# Designing a minibinder against a DUF86 domain-containing protein

The target was a DUF86 domain-containing protein from the bacterial candidate phyla, or possibly one domain of it. The site was a mostly helical surface, with a hydrophobic patch bordered by loops and charged side chains. All structures and binding outcomes here came from computation, and none was measured.

Target sequence: MKAAKKDYGVYLHDIVSAIGKIRAYTKESRDLFFKDEKTQDAVIRQFSIVGEAAAKLPSSMKGQYAEIPWKQIIGMRNIIVHDYSEIDLTTIWDTIEKGLPVLEKTVVAMLKNLSK

Starting 91-residue minibinder: MSEELERFFREIFSRVERFGEEGLYAAFFMLADPEVRRLLRREFARMSPEEFEALMREVRARIEAVPGVSRETVERFLEILRRIYRRAKRR

Folding the sequences together gives this model.
Amino acid sequence: MKAAKKDYGVYLHDIVSAIGKIRAYTKESRDLFFKDEKTQDAVIRQFSIVGEAAAKLPSSMKGQYAEIPWKQIIGMRNIIVHDYSEIDLTTIWDTIEKGLPVLEKTVVAMLKNLSK
Amino acid sequence: MSEELERFFREIFSRVERFGEEGLYAAFFMLADPEVRRLLRREFARMSPEEFEALMREVRARIEAVPGVSRETVERFLEILRRIYRRAKRR
Repeated sequence: MKAAKKDYGVYLHDIVSAIGKIRAYTKESRDLFFKDEKTQDAVIRQFSIVGEAAAKLPSSMKGQYAEIPWKQIIGMRNIIVHDYSEIDLTTIWDTIEKGLPVLEKTVVAMLKNLSK
Repeated sequence: MSEELERFFREIFSRVERFGEEGLYAAFFMLADPEVRRLLRREFARMSPEEFEALMREVRARIEAVPGVSRETVERFLEILRRIYRRAKRR
């Protein structure tokens, strides 16, 4: 890592904020998510934002948290709304339910380490 | 089975062995990656139903061998793979 103290906290906060939005958009029910195209589009956009923010984090920082598949998360920045029909909504929902808590827990830990 | 597909499952098995159920939860991000889904779609299209089911049995056995991974989470993971397979065969 370069000696310059860049505030990578901005990108970590962007990830936490995006996760919060996904939860807010989907808190009502799984069935609503599967029926409501606006909710689906909003969620997919937030996954893209997560991927873009993750891409801006230094490799050394990400390497300390190997439980997260950073390469694939960064790849989500390439999720394109108009290619939406190729995305399995079940996969997205299971990622929200099972994967996002792991990512959020990790990013919160990363933020705490930056403050020390 | 191609080397790329073998590498994909080997990474999942490694994560589950290292991190338990949280490793499997993280693997859902891997299935959300468009590049991974294109790989799986391409490879699954080449499989007969019998070959695909044999793969699913192997994947299940490998993940269930790790203590503490819930059967519900394994079933959800396998169901995603089955949906990808069904879509690959429709085209």

At the start, binder helix 2 lay across the hydrophobic patch, while helix 1 met the target loop at Ala66 to Pro69. Helices 3 and 5 approached the target's polar stretch from Glu86 to Lys98. Each mutant was made from, and compared with, the best design so far, called the working design. All replacements were in the binder.

## The hydrophobic patch and its neighbouring loop

The replacement p.Phe29Ser was predicted to be very harmful. The phenylalanine, on helix 2, had nestled among target Ile73, Met76, Thr95, Gly99, Leu100 and Leu103, and the mutant could not be placed reliably. In this background, a small polar serine probably left too much of that nonpolar surface uncovered.

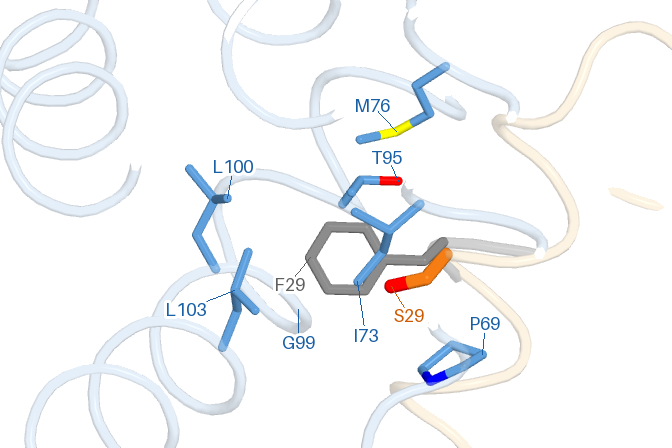
The p.Phe29Ser mutant is laid onto the earlier pose, with the old side chain gray, the new one orange, and target residues including Ile73, Met76 and Leu103 blue. Only one of the repeated predictions is pictured each time, with dashes for its possible hydrogen bonds; the description keeps to bonds found in a majority of the models.

On helix 1, p.Phe19His was predicted to be harmful. The phenyl ring had rested against target Ala66 and Glu67, whereas histidine yielded no dependable binding pose. A smaller, more polar ring may have covered the loop less well.

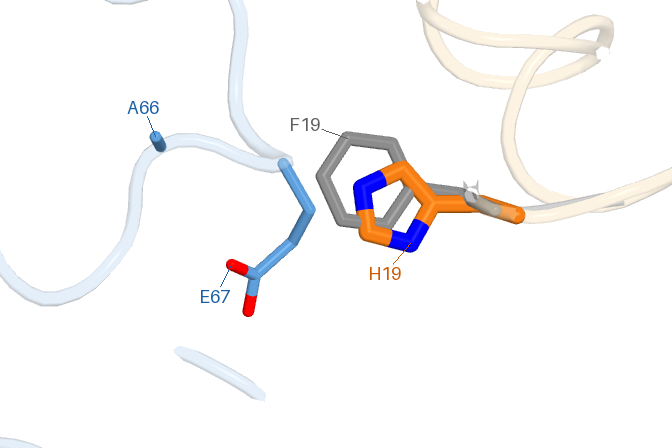
The p.Phe19His replacement is shown beside target Ala66 and Glu67.

The pair p.Arg15Met + p.Met30Ala was predicted to be strongly harmful. Binder Arg15 had hydrogen-bonded to the backbone of target Ala66 and Glu67 and leaned on Pro69, while binder Met30 had touched target Pro69 and Gln72. The mutant's placement was uncertain. A methionine side chain cannot donate those hydrogen bonds and alanine has little reach, so either loss could have mattered.

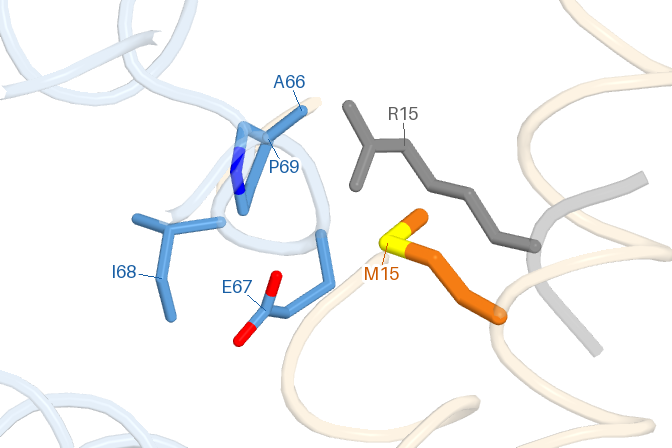
The p.Arg15Met replacement is shown against the target loop from Ala66 to Pro69.

## The polar flank and helix 2

On helix 3, p.Arg37Ile was predicted to be helpful and entered the working design. Arginine had contacted target Asp88 and hydrogen-bonded to Thr91, but isoleucine found no lasting partner. Elsewhere, binder Ala32 reached target Met76, and binder Phe28 lost its packing against target Thr95. The benefit may have been indirect, since the contacts did not clearly explain it.

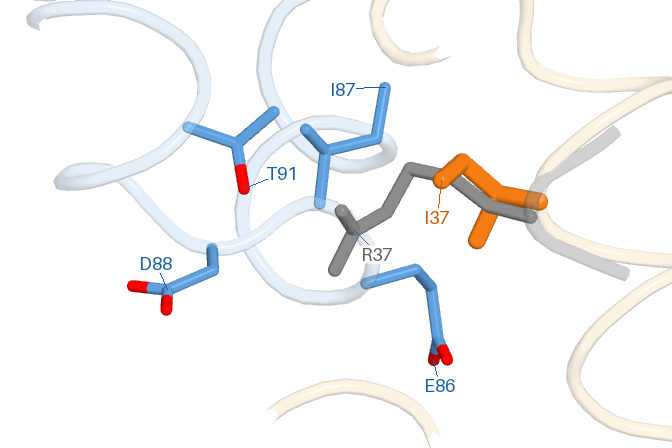
The p.Arg37Ile replacement is shown near target Glu86, Ile87, Asp88 and Thr91.

Combining p.Phe29Tyr + p.Arg83Tyr was predicted to be harmful. Binder Tyr29 hydrogen-bonded to the backbone of target Gly99 and reached Pro69, but gave up phenylalanine's contacts with Leu100 and Leu103. On helix 5, position 83 traded target Thr90 for Glu86 and Ile87, including a hydrogen bond to Glu86. The salt bridge from binder Glu22 to target Lys105 also disappeared. The hydroxyl at position 29 may have drawn the ring away from the leucines, though neither replacement was tested alone.

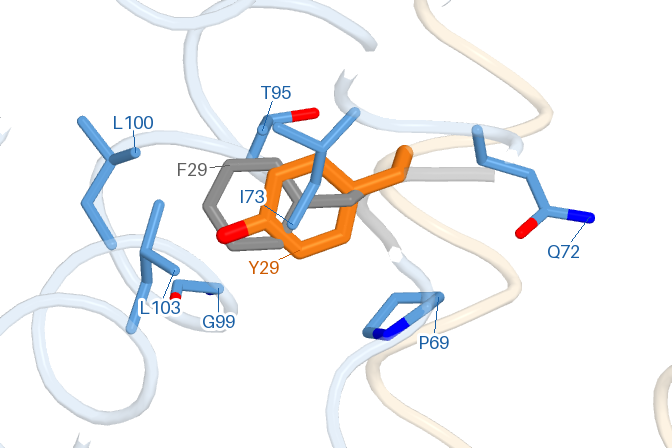
The p.Phe29Tyr replacement is shown among target residues including Pro69, Gly99, Leu100 and Leu103.

The mutant p.Leu31Gly + p.Arg83Lys was predicted to be harmless, but offered no gain and was not kept. Binder position 31 only grazed the target around Thr91, as either leucine or glycine. Lysine preserved arginine's contact with target Thr90 and added a salt bridge to Asp94, while binder Glu22 lost its bridge to target Lys105. Gains and losses may have cancelled.

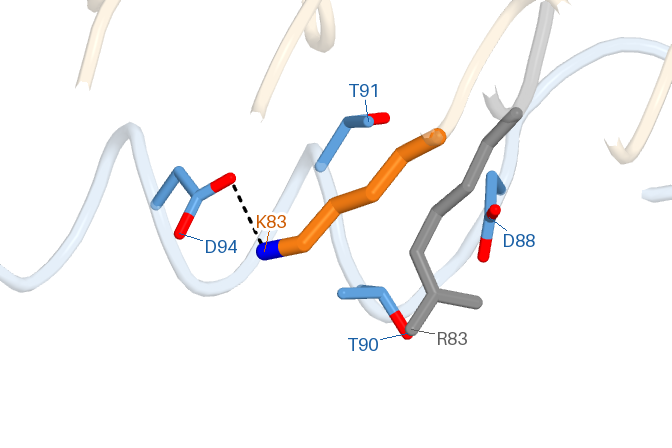
The p.Arg83Lys replacement is shown with target Asp88, Thr90, Thr91 and Asp94.

For p.Tyr25Arg + p.Leu31Arg, the predicted effect was very harmful. Binder Tyr25 had lain against target Lys98 and Val102, and binder Leu31 had brushed target Thr91. No trustworthy pose emerged afterwards. Repulsion from target Lys98 and the cost of burying charge were both plausible causes.

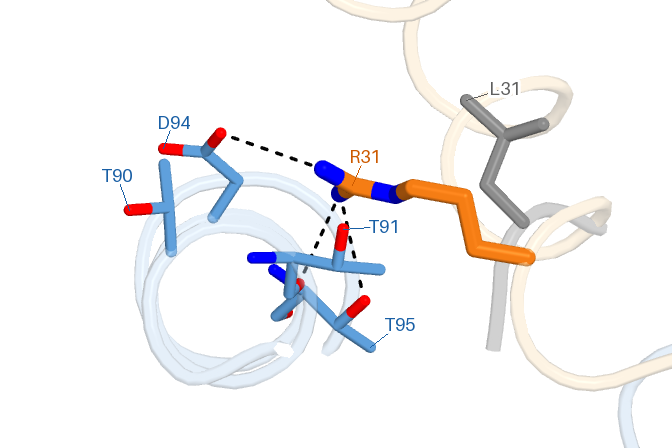
The p.Leu31Arg replacement is shown near target Thr90, Thr91, Asp94 and Thr95.

## The edges of the interface

Near the end of helix 5, p.Lys89Gln was predicted to be harmless. Neither lysine nor glutamine held any persistent contact with the target, which probably explained the indifference. The working design kept its lysine.

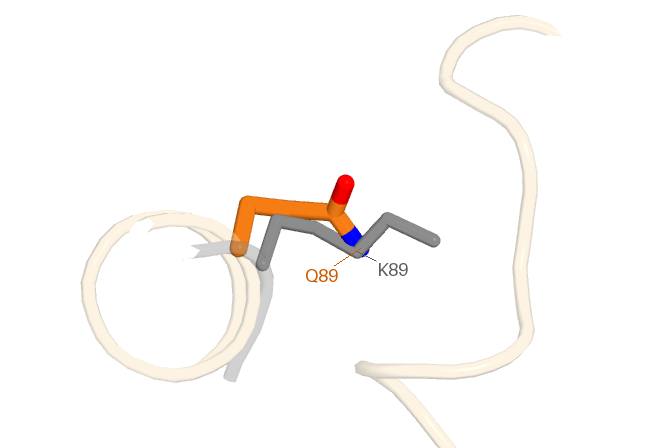
The p.Lys89Gln replacement is shown with no target residue close enough to draw.

Back on helix 1, p.Phe19Asp was predicted to be severely harmful. It removed the ring that had covered target Ala66 and Glu67, and left the binder without a credible pose. Aspartate also brought negative charge to a position beside target Glu67. Together with the histidine result, this suggested a preference for a large nonpolar side chain.

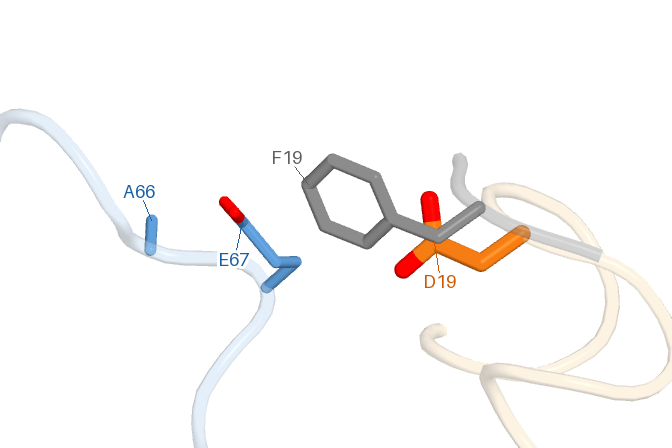
The p.Phe19Asp replacement is shown next to target Ala66 and Glu67.

A harmful effect was predicted for p.Val36Tyr on helix 3. Tyrosine settled against target Gln72, which valine had scarcely reached, and binder Ala26 gained target Pro69. However, binder Ala32 and Asp33 lost target Met76 and Gly75, respectively. The bulky ring may have propped this segment away from the surface.

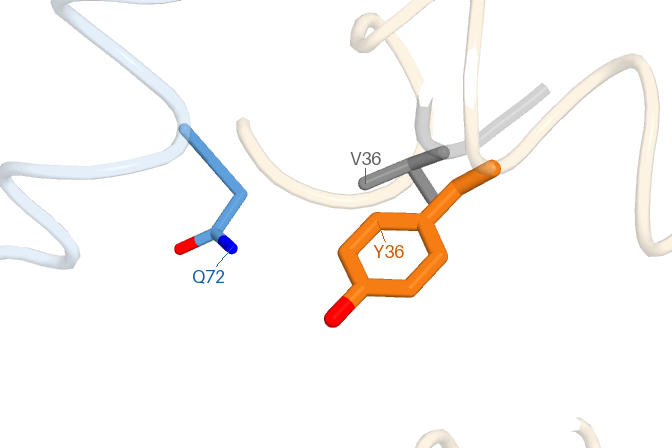
The p.Val36Tyr replacement is shown beside target Gln72.

The charge reversal p.Glu11Arg was predicted to be very harmful. Glutamate, on helix 1, had only skimmed target Gln72, whereas arginine sat close to target Lys71. Repulsion between these positive charges was a likely cause, apparently outweighing a new salt bridge from binder Arg38 to target Glu86.

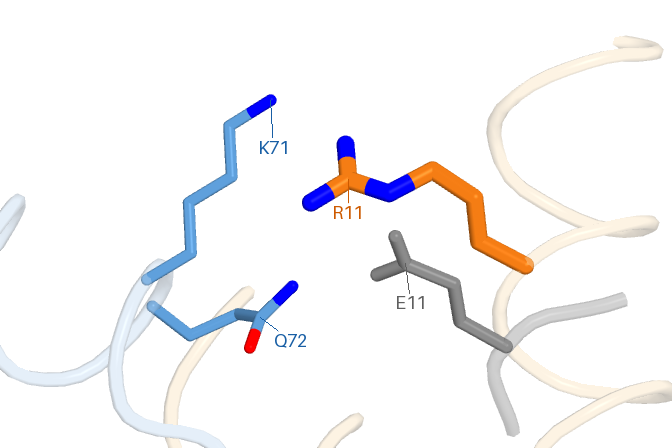
The p.Glu11Arg replacement is shown with target Lys71 and Gln72.

Together, p.Arg15Leu + p.Met30Ala were predicted to be strongly harmful. Leucine lost arginine's hydrogen bond to the backbone of target Ala66 and made only glancing contact with Pro69 and Gln72. Alanine retained target Gln72 but not Pro69. Both mutants lacking binder Arg15 also carried p.Met30Ala, so the two positions' contributions could not be separated.

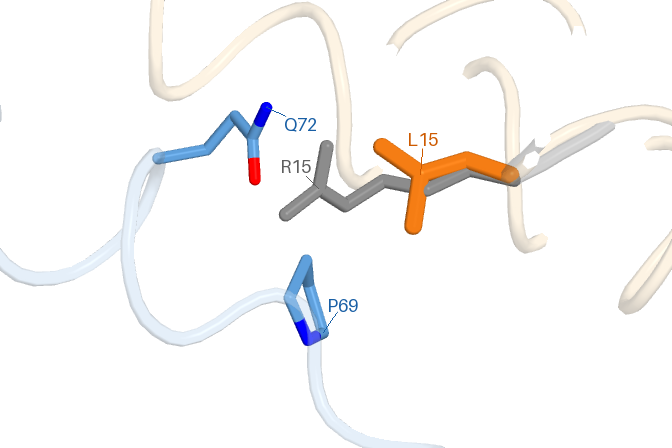
The p.Arg15Leu replacement is shown near target Pro69 and Gln72, with the old binder laid onto the new pose.

The mutant p.Asp33Glu + p.Arg87Met was predicted to be harmful. In the binder loop after helix 2, aspartate had fitted against target Gln72 and Gly75, which glutamate hardly touched. On helix 5, methionine met target Ile87, where arginine had only brushed Ser85 and Glu86. Binder Phe29 lost target Leu103 and binder Ala32 lost target Met76, suggesting that changes at the edge had disturbed the central packing.

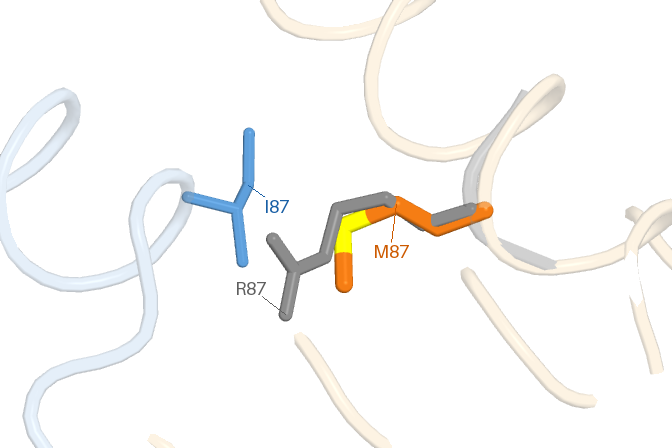
The p.Arg87Met replacement is shown beside target Ile87, with the old binder laid onto the new pose.

## Helix 2 and the hydrophobic patch

The pair p.Tyr25Ala + p.Phe29Ser was predicted to be helpful, and both were carried forward. Alanine kept tyrosine's contact with target Lys98 but lost Val102, and serine only skimmed the patch that phenylalanine had filled. Meanwhile, binder Ala32 reached target Phe47, binder Pro34 met target Asn78, and binder Glu72 formed a salt bridge with target Lys98.

Removing both rings may have let the binder settle differently. The earlier, very harmful serine mutant had lacked both p.Tyr25Ala and p.Arg37Ile, so the reversal could not be credited to alanine alone.

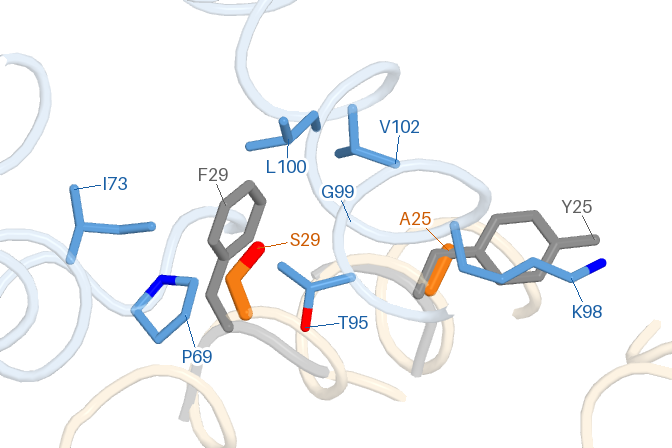
The p.Tyr25Ala + p.Phe29Ser pair is shown with target residues including Ile73, Thr95, Lys98 and Val102.

At the end of helix 2, p.Ala32Leu was predicted to be very helpful and joined the working design. Leucine kept alanine's contacts with target Phe47 and Met76 and extended to Thr91, Ile92 and Thr95. Binder Phe28 also regained target Thr95. The larger branched side chain probably filled nonpolar space that a methyl group had left empty.

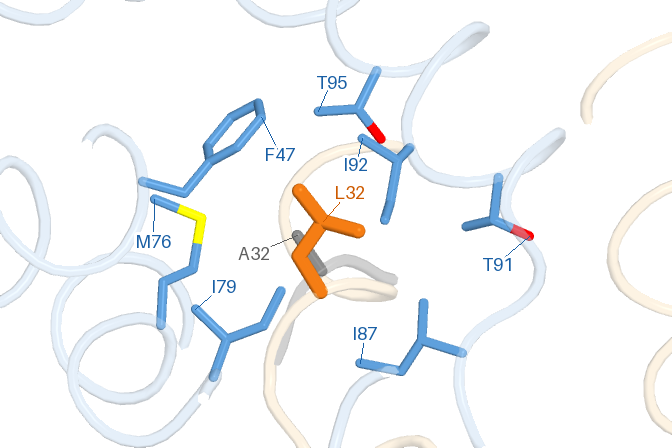
The p.Ala32Leu replacement is shown among target residues including Phe47, Met76, Ile92 and Thr95.

For p.Ser29Phe + p.Ile80Ser, the predicted effect was helpful, and both were kept. Where serine had made only faint contact, the restored ring engaged target Phe47, Ile73, Met76, Thr95, Gly99, Leu100 and Leu103. On helix 5, position 80 exchanged packing against target Thr91 and Asp94 for a hydrogen bond to Thr91, and binder Arg83 gained a hydrogen bond to the same threonine. Refilling the patch and pairing the polar flank could both have contributed.

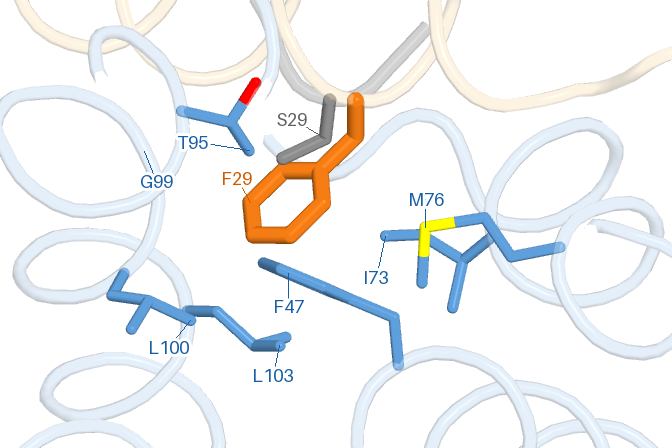
The p.Ser29Phe replacement is shown among target residues including Phe47, Ile73, Met76 and Leu103.

## The interface as a whole

This mutant was the best design overall, and was predicted to bind far better than the start. Its net changes were p.Tyr25Ala + p.Ala32Leu + p.Arg37Ile + p.Ile80Ser.

Final sequence: MSEELERFFREIFSRVERFGEEGLAAAFFMLLDPEVIRLLRREFARMSPEEFEALMREVRARIEAVPGVSRETVERFLESLRRIYRRAKRR

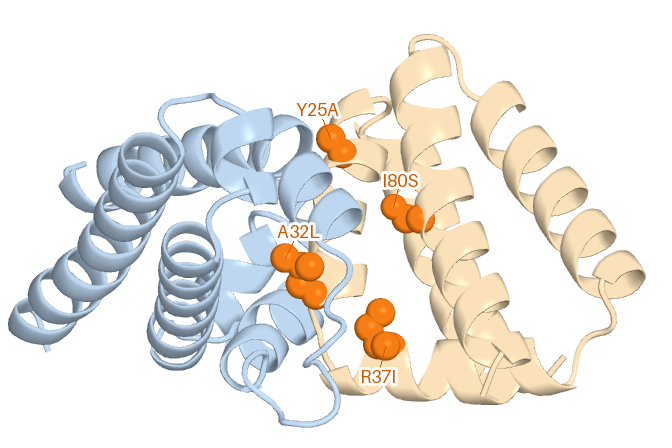
The final complex is shown with the target pale blue, the binder pale orange, and side chains that differ from the start as orange spheres.

The predictions favored a nonpolar centre, with binder Phe29 and Leu32 covering the patch around target Phe47 and Met76, accompanied by a small residue at binder position 25. At the target's Ala66 to Pro69 loop, they favored keeping the binder's Phe19 ring, along with the combination of hydrogen-bonding Arg15 and nonpolar Met30. Isoleucine was preferred to arginine at binder position 37. On the polar flank, the best model paired binder Ser80 and Arg83 with target Thr91, binder Arg76 with target Asp94 and Glu97, and binder Glu72 with target Lys98, although these contacts were not tested individually.

The predictions disfavored polar or acidic residues at binder position 19, positive charge at 11 and a bulky ring at 36. Arginines at 25 and 31, tyrosines at 29 and 83, and glutamate at 33 with methionine at 87 were disfavored as pairs. Serine at 29 depended on its background, so the side chains facing the hydrophobic patch were best judged together.